The target was the ligand-binding domain of the human progesterone receptor: QDIQLIPPLINLLMSIEPDVIYAGHDNTKPDTSSSLLTSLNQLGERQLLSVVKWSKSLPGFRNLHIDDQITLIQYSWMSLMVFGLGWRSYKHVSGQMLYFAPDLILNEQRMKESSFYSLCLTMWQIPQEFVKLQVSQEEFLCMKVLLLLNTIPLEGLRSQTQFEEMRSSYIRELIKAIGLRQKGVVSSSQRFYQLTKLLDNLHDLVKQLHLYCLNTFIQSRALSVEFPEMMSEVI

The starting binder was this nanobody, numbered sequentially rather than by an antibody scheme: EVQLVESGGGLVQPGGSLTLSCAASGFTFRNYHMAWYRQAPGKKRELVAYIELSGSTDYMKSVKGRFTISRDNAKNSVYLQMNSLRAEDTAVYYCAAFNHITKKLYWGQGTLVTVSS

The predicted pose of the binder on its target:
């Protein structure tokens, strides 16, 4: 194994990665749309708490005004979850299935038998992009931070200057991550464009997911779960 | 107490325009996705337009290019500009607010839009 000096900030990003999260799905019983959605809701709740905890350890993030921290998480949490789903699916199953959790892995047949196959197809685009681009762990770690910082309100943030410096720092870190394997200005610039384009394309995908979830919630009120405790954890 | 109050509905001729407004109170408006739904007699309530907390929008096919949703976080308000109105746009229009994290969904009382010559 060739030894590359991993930039210190990338090493820190690796050390704060969340532990494995389980959905709590009962795989001993046949799936129903209700049981799958219940497990996905529980997983989503656990993943959101994990995102909040991860953000508290993220260099620069706690320096932003608390309202900005809440806003950035509100804007990006579904993007972060889909991006993480894409990474797990790429890492563990080469993009062939949706790896929501070790106890909740959906092959295409399970997706088809669910009531949300179109949602699964939408999310499945991300691990396919990871396979196509052969994204490294170092690149993934930097891109995940940039995704948290990708979208802000039209009126801006209270800590706008600190936010811009944080975002610039992580852009430079992504460039370092690219440079671990890509040599030369042209090759590195082209890869930077490809990776940032992937992040931009997530925006439209996540909008589709938000709309699907809203419509599904309205049609299937019995599947909703209240999360008042999660909001107190964010503060 | 949460309130969503629609206004701006009325009678308009085909090809005309209306602007619907929805004033919100009782919750942190900027943290909610906003939508306009409509319900014609005997039909299911359907999504017309959607605006995310970031300002990103989406529309049902039949209104795309004719309707524009917008939001003003400073005024806690969401708007629906309806142009080139057609008879099939006749419905009660409802403002909705949704937070994907808390799963809180709020509805207004609705405002009637009638498109008739």
């Amino acid at each position: 194994q060739d030894i590359q000096l991993i930039p210190p900030l990338i090493n820190l990003l690796m050390s704060i990665e969340p532990d494995v999260i389980y959905a709590g799905h009962d795989n001993t019983k046949p799936d129903t749309s209700s049981s799958l959605l219940t497990s996905l809701n529980q997983l989503g709740e656990r993943q959101l708490l994990s995102v909040v905890k991860w953000s508290k350890s993220l260099p620069g993030f706690r320096n932003l005004h608390i309202d900005d921290q809440i806003t950035l998480i509100q804007y990006s949490w579904m993007s972060l979850m889909v991006f993480g789903l894409g990474w797990r699916s790429y890492k563990h199953v080469s993009g062939q299935m949706l790896y929501f959790a070790p106890d909740l892995i959906l092959n295409e047949q399970r997706m088809k038998e669910s009531s949300f196959y179109s949602l699964c197809l939408t999310m499945w685009q991300i691990p396919q992009e990871f396979v196509k681009l052969q994204v490294s762990q170092e690149e993934f770690l930097c891109m995940k931070v940039l995704l948290l910082l990708n979208t802000i309100p039209l009126e801006g943030l209270r800590s706008q200057t600190q936010f811009e410096e944080m975002r610039s720092s992580y852009i430079r870190e992504l460039i370092k991550a690219i440079g671990l394997r890509q040599k030369g200005v042209v090759s590195s610039s082209q890869r930077f464009y490809q990776l940032t384009k992937l992040l931009d394309n997530l925006h439209d995908l996540v909008k589709q997911l938000h709309l699907y979830c809203l419509n599904t919630f309205i049609q299937s009120r019995a599947l909703s779960v209240e999360f008042p405790e999660m909001m107190s954890e964010v503060i | 107490e949460v309130q969503l109050v629609e206004s701006g509905g009325g009678l308009v001729q085909p090809g005309g325009s209306l602007t619907l407004s929805c004033a919100a109170s009782g919750f942190t408006f900027r943290n909610y996705h906003m939508a306009w739904y409509r319900q014609a007699p005997g039909k299911k309530r359907e999504l017309v337009a959607y605006i995310e907390l970031s300002g990103s929008t989406d529309y049902m096919k039949s209104v795309k290019g004719r309707f524009t949703i917008s939001r003003d976080n400073a005024k806690n308000s969401v708007y629906l500009q309806m142009n080139s109105l057609r008879a099939e746009d006749t419905a009660v229009y409802y403002c909705a607010a949704f937070n994907h994290i808390t799963k809180k969904l709020y509805w207004g009382q609705g405002t009637l839009v009638t498109v008739s010559s």

All structures and effects on binding below were computed, and none was measured in an experiment.

The first mutant was E52S, in CDR2, where the binder's Glu52 lay against the target's Lys207 and hydrogen-bonded to its His210. The predicted outcome was a loss of affinity. The mutant could not be placed on the receptor with confidence, perhaps because serine was too short to reach the glutamate's partners. The starting design remained the current lead.

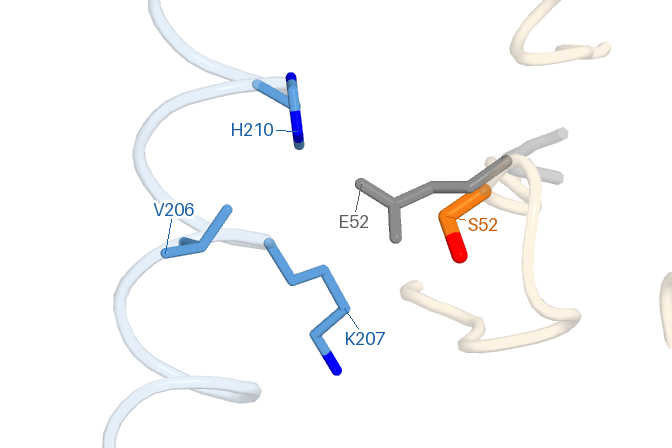
E52S beside the target's Lys207 and His210, with the old side chain in gray, the new one in orange and target residues in blue. The close-ups each come from a single predicted structure, whose polar contacts are dashed; the description keeps to bonds found in a majority of the models.

Next came N31R/L53I/S56Y/H100F, spanning all three CDRs. Asn31 had only grazed the target's Gln74, Leu53 had rested on its Tyr75, and Ser56 had brushed its His203 and Lys207. His100 had sat among the target's Trp77, His210, Cys213 and Leu214, hydrogen-bonding to the His210 backbone. With these replacements, the target was expected to be held slightly more tightly, and the mutant became the current lead.

Arg31 formed a salt bridge with the target's Asp67, leaned on Ile70, and hydrogen-bonded to Thr71, Gln74 and the Asp67 backbone. Ile53 touched the target's Gln74 and Tyr75, Tyr56 lay against its Lys207, and Phe100 kept the histidine's partners except His210. The arginine's new network looked useful, but the gain could not be assigned to any one replacement.

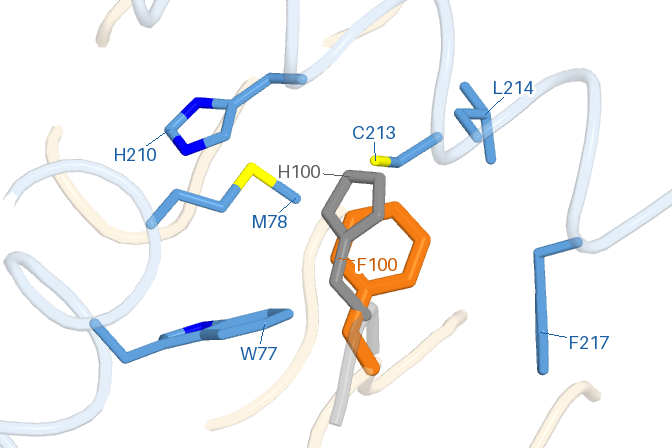
H100F among the target's Trp77, His210, Cys213 and Leu214.

I53L put leucine back in CDR2, where Ile53 touched the target's Gln74 and Tyr75. The predicted binding call was essentially no change, and Ile53 stayed. Leucine kept Gln74 but let go of Tyr75, which the binder's Glu52 picked up, possibly making up the difference.

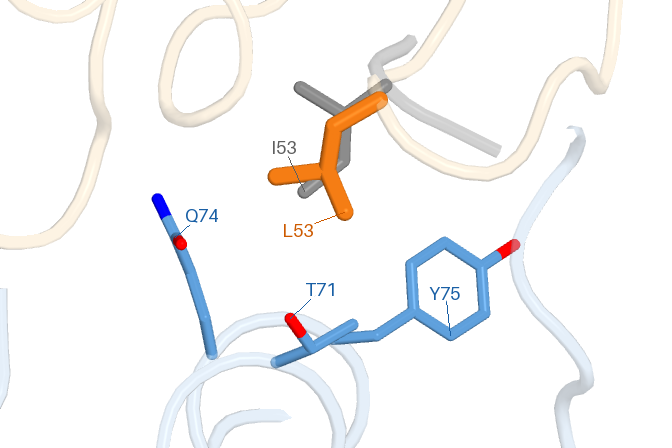
I53L beside the target's Gln74 and Tyr75.

In CDR1, R30I replaced an arginine that formed a salt bridge with the target's Asp67. Modelled binding afterward was about the same, and the replacement was not kept. Ile30 found no lasting partner, and the binder's Arg31 also lost its bridge to Asp67. A new one between the binder's Lys104 and the target's Glu226 may have compensated.

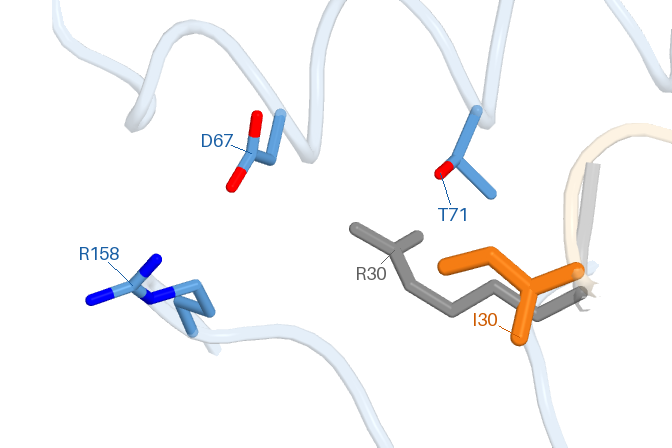
R30I near the target's Asp67, Thr71 and Arg158.

R31K changed the neighboring arginine, which engaged the target's Asp67, Ile70, Thr71 and Gln74. The computed consequence was far weaker binding, and no reliable bound arrangement emerged. Positive charge alone was apparently not enough: lysine lacks the flat guanidinium group that lets arginine donate hydrogen bonds in several directions at once.

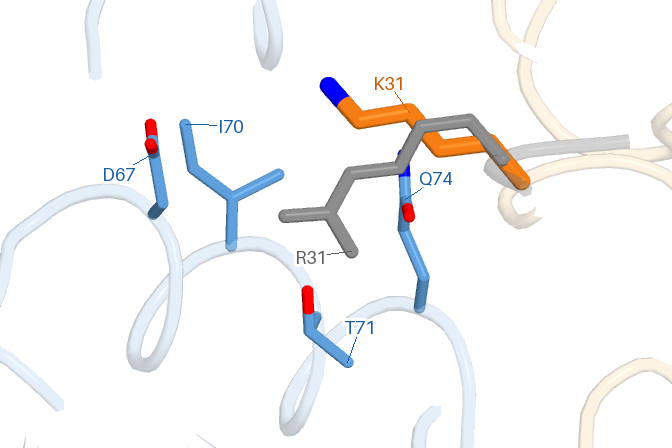
R31K with the target's Asp67, Ile70, Thr71 and Gln74.

Y50N removed a CDR2 tyrosine that covered the target's Leu211 and Leu214 and hydrogen-bonded to its Lys207 backbone. The prediction was a loss of affinity. Asn50 scarcely reached Leu211, suggesting that a small polar side chain was a poor substitute for a ring on this greasy stretch of helix.

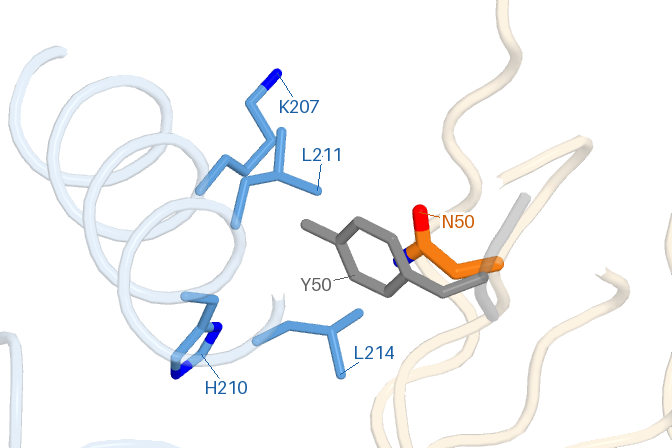
Y50N beside the target's Lys207, Leu211 and Leu214.

S54D put a negative charge in CDR2, where Ser54 rested on the target's Tyr75. With this replacement, the target was predicted to be held more tightly. Asp54 kept that contact, added the target's Thr151 and formed a salt bridge with its Lys207. The gain probably came from pairing with the lysine while giving up nothing the serine had provided. This mutant became the current lead.

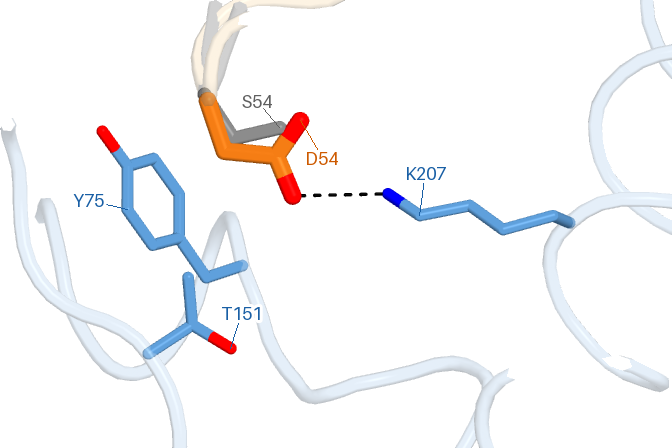
S54D with the target's Tyr75, Thr151 and Lys207.

R31F put an aromatic ring in place of the arginine bonded to the target's Asp67 and Thr71. The computed call for binding was a loss. Phe31 lay against the target's Ile70, Thr71 and Gln74, but this packing apparently could not stand in for the salt bridge and hydrogen bonds.

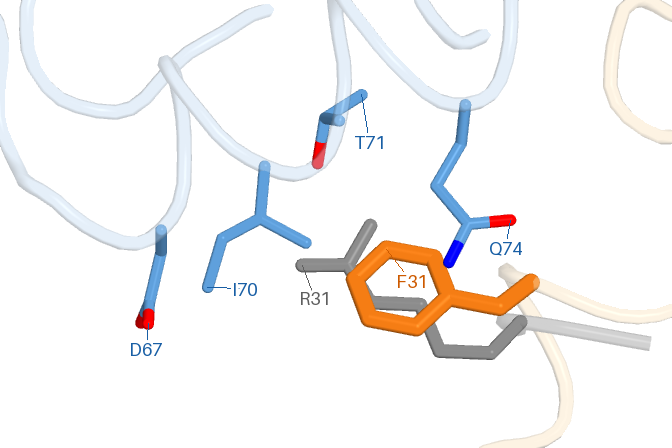
R31F beside the target's Asp67, Ile70, Thr71 and Gln74.

R30S/D54S/Y56S/T102S introduced serines across the loops. Arg30 had paired with the target's Asp67, Asp54 and Tyr56 had both engaged its Lys207, and Thr102 had no consistent partner. Predicted binding after these replacements was greatly reduced. Ser30 made no stable contact, Ser54 kept only the target's Tyr75, and Ser56 and Ser102 merely skimmed its Lys207 and Met230, respectively. The binder's Arg31 and Glu52 lost their salt bridges too, so a broad loss of charge pairing was a plausible cause.

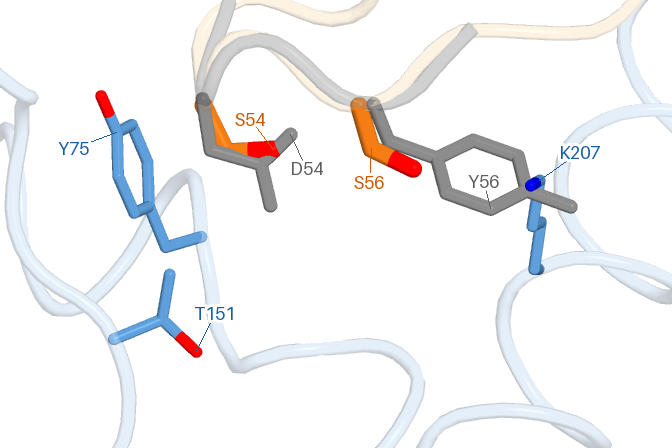
D54S and Y56S near the target's Tyr75, Thr151 and Lys207.

R30S/I53L/Y56S/K103R altered the residues touching the target's Asp67, Tyr75 and Lys207, along with Lys103 in CDR3, which paired with the target's Glu45 and lay on its Phe217 and Phe227. In the model, binding worsened sharply. Arg103 bridged to the target's Glu229 instead, while Leu53 and Ser56 still reached its Tyr75 and Lys207. Ser30 gave up the Asp67 bridge, and the binder's Arg31 shed hydrogen bonds. A looser CDR1 may have contributed, though the replacements could not be judged separately.

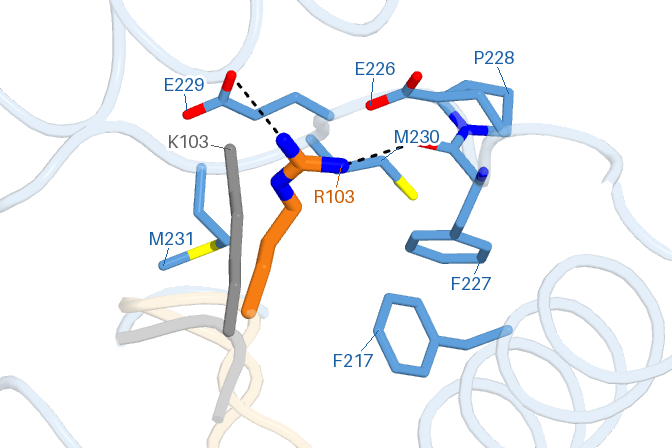
K103R among the target's Phe217, Phe227, Glu229 and Met231.

K103L changed only the lysine that met the target's Glu45, Phe217 and Phe227. The predicted outcome was lower affinity. Leucine stayed on the phenylalanines but could not pair with Glu45, so it seemed to surrender a salt bridge without finding new surface in return.

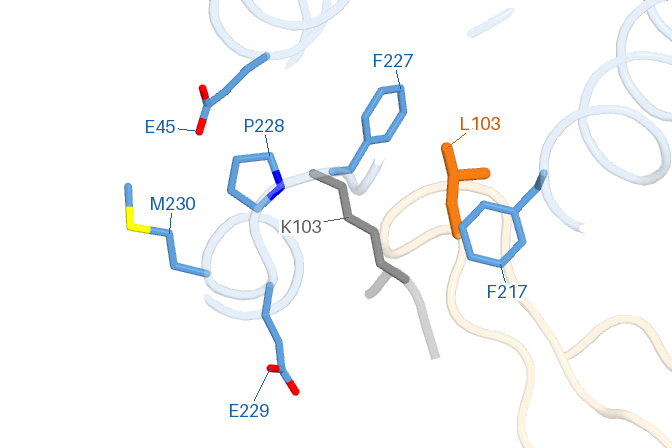
K103L with the target's Glu45, Phe217 and Phe227.

I53S shrank the CDR2 side chain resting on the target's Gln74 and Tyr75. With serine there, the target was expected to be held more weakly. Ser53 still touched Tyr75 and hydrogen-bonded to it through its own backbone, but no longer reached Gln74. Reduced nonpolar packing may have mattered in this version of the loop.

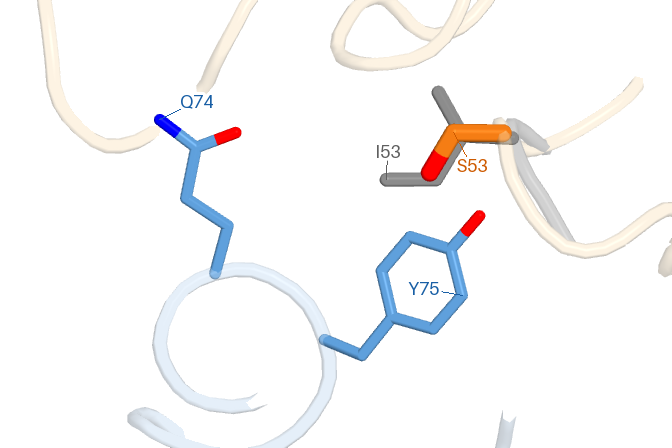
I53S beside the target's Gln74 and Tyr75.

R31W brought a bulky indole to the site where arginine bonded with the target's Asp67 and Thr71. The modelled binding call was a large loss. Trp31 lay on the target's Ile70 and Gln74 and hydrogen-bonded to Thr71, but did not engage Asp67. Together with the lysine and phenylalanine mutants, this suggested that the site needed both arginine's charge and its hydrogen-bonding geometry.

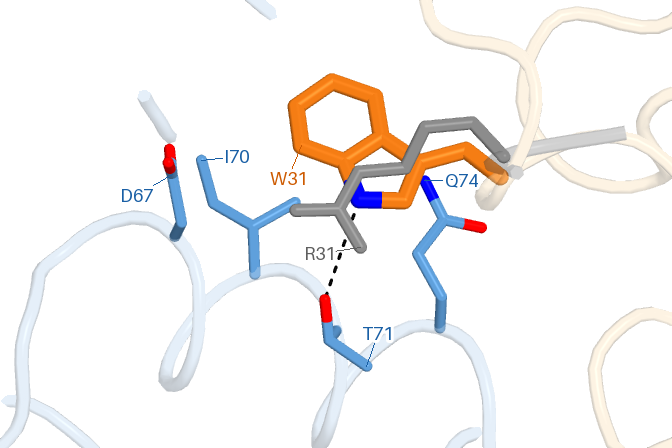
R31W among the target's Asp67, Ile70, Thr71 and Gln74.

R30S was then tried alone, replacing an arginine that paired with the target's Asp67 but also sat near its positively charged Arg158. Computed binding afterward was reduced. Ser30 had no lasting contact, and the binder's Arg31 lost hydrogen bonds to the target's Asp67 and Thr71. Since isoleucine had given up the same salt bridge at no clear cost in an earlier lead, that bridge alone did not explain the result.

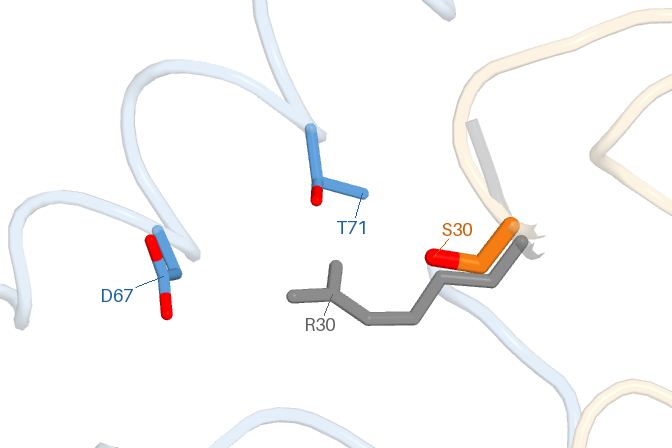
R30S near the target's Asp67 and Thr71.

I53L returned, now with Asp54 next door and Ile53 still touching the target's Gln74 and Tyr75. Predicted binding held roughly steady, and the current lead was unchanged. Leucine packed against both residues, though without the backbone hydrogen bond to Tyr75. These similarly sized hydrophobic side chains appeared largely interchangeable here.

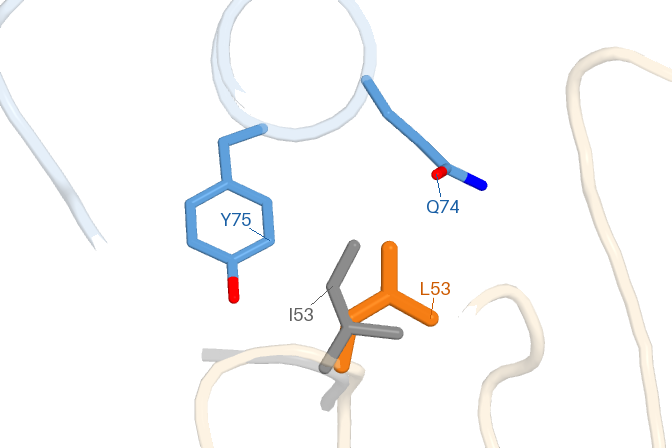
I53L with the target's Gln74 and Tyr75.

K103W placed tryptophan in CDR3, where lysine bridged to the target's Glu45 and lay across its Phe217 and Phe227. The prediction was a gain of affinity. Trp103 settled among the target's Trp77, Met78, Cys213, Phe217, Ile218 and Val225, while the binder's framework residues Tyr37 and Asn73 gained hydrogen bonds to the target's Gln219 and Glu155. Like leucine, tryptophan gave up the salt bridge, but its broad ring probably buried enough hydrophobic surface to more than repay the cost. This mutant became the current lead.

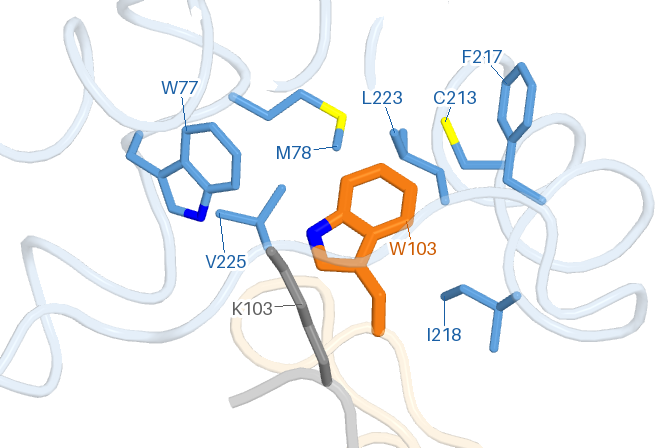
K103W among the target's Trp77, Met78, Cys213, Phe217, Ile218 and Val225.

I53G/D54S/Y56S/W103K combined a glycine with three returns to the starting sequence. Ile53 had touched the target's Tyr75, Asp54 and Tyr56 its Lys207, and Trp103 the hydrophobic patch around its Phe217. With this set, the target was expected to be held about equally tightly, and the current lead stayed.

Gly53 made backbone hydrogen bonds to the target's Tyr75 and Leu154, Ser54 made only glancing contacts, and Ser56 hydrogen-bonded to its Lys207. Lys103 bonded to the target's Asn41 and the Val225 backbone, and Arg30 found salt bridges with its Asp68 and Glu155. Glycine's flexibility might have allowed a different fit that offset losing Asp54 and Trp103, but it was never tested alone.

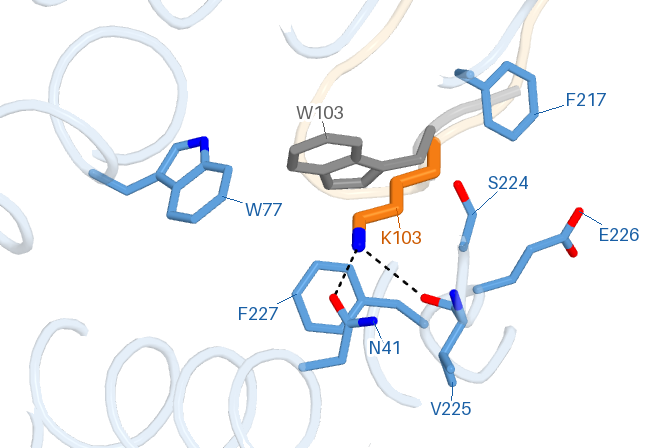
W103K near the target's Asn41, Phe217, Val225 and Phe227.

Y56W/N99W/I101Y/L105H introduced new rings in CDR2 and CDR3. Tyr56 had lain on the target's Lys207, Asn99 had just reached its Ile218, Ile101 had met its Gln74 and Trp77, and Leu105 had touched its Gln219. The computed binding call was a large loss. No trustworthy pose was found, so the contacts offered no explanation, although the added bulk may have crowded the interface.

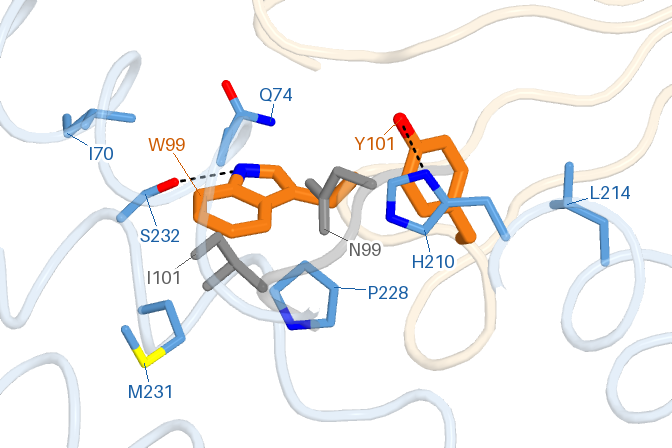
I101Y and N99W, with the old binder laid onto the new pose, near the target's Ile70, Gln74, His210 and Leu214.

F100E put a carboxylate in CDR3, where Phe100 nestled against the target's Met78, His210, Cys213 and Ile218. Predicted binding after the replacement was far weaker, and the model gave no convincing placement for the binder. Histidine and phenylalanine had both fitted here, so the likely problem was trading a ring for a negative charge in mostly nonpolar surroundings.

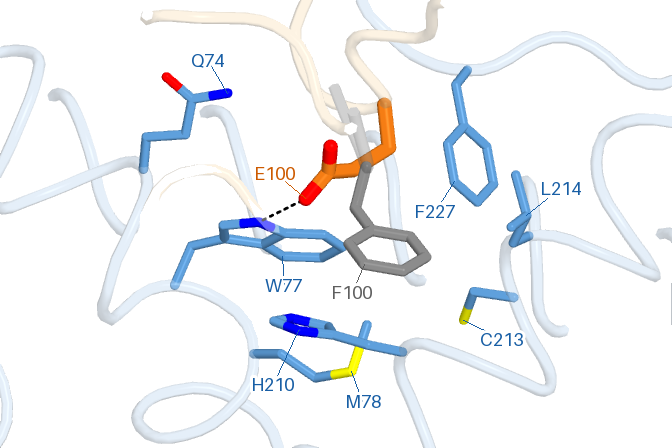
F100E among the target's Trp77, Met78, His210 and Cys213.

The best design overall carried N31R/L53I/S54D/S56Y/H100F/K103W. It was predicted to bind far better than the starting nanobody, with moderate confidence in the modelled interface.

Its sequence was: EVQLVESGGGLVQPGGSLTLSCAASGFTFRRYHMAWYRQAPGKKRELVAYIEIDGYTDYMKSVKGRFTISRDNAKNSVYLQMNSLRAEDTAVYYCAAFNFITWKLYWGQGTLVTVSS

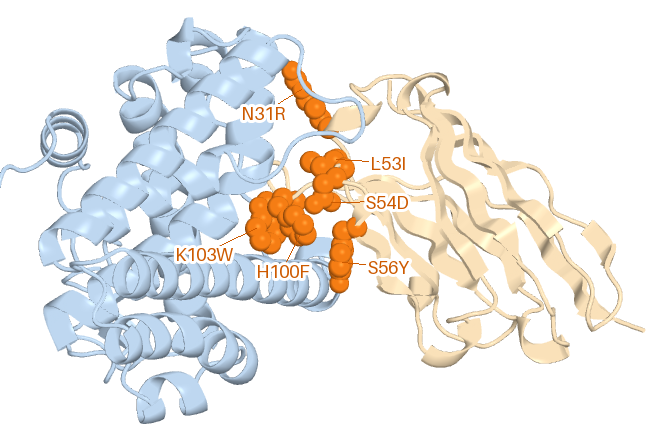
The whole final complex, with the target in pale blue, the binder in pale orange and the side chains that differ from the start as orange spheres.

Against this target, the predictions favored aromatic residues in CDR3 for the hydrophobic surface formed by the receptor's Trp77, Met78, Cys213, Phe217 and Ile218. The binder's Phe100 and Trp103 filled that role, with the tryptophan's benefit shown on its own. Nearby, the binder's Tyr50 supplied a ring for the target's Leu211.

Around that surface, they favored matched charges: the binder's Arg31 facing the target's Asp67, and its Glu52 and Asp54 facing the target's Lys207, which Tyr56 also covered. Binder position 53 accepted isoleucine or leucine beside the target's Gln74 and Tyr75, and position 30 tolerated isoleucine as well as arginine.

The predictions argued against lysine or aromatic residues at binder position 31, lone replacements with serine at 30, 52 or 53, asparagine at 50, glutamate at 100 and leucine at 103. Adding bulky rings at 56, 99, 101 and 105 together also fared poorly. Extra size paid off in the models where the receptor offered a broad nonpolar surface to receive it.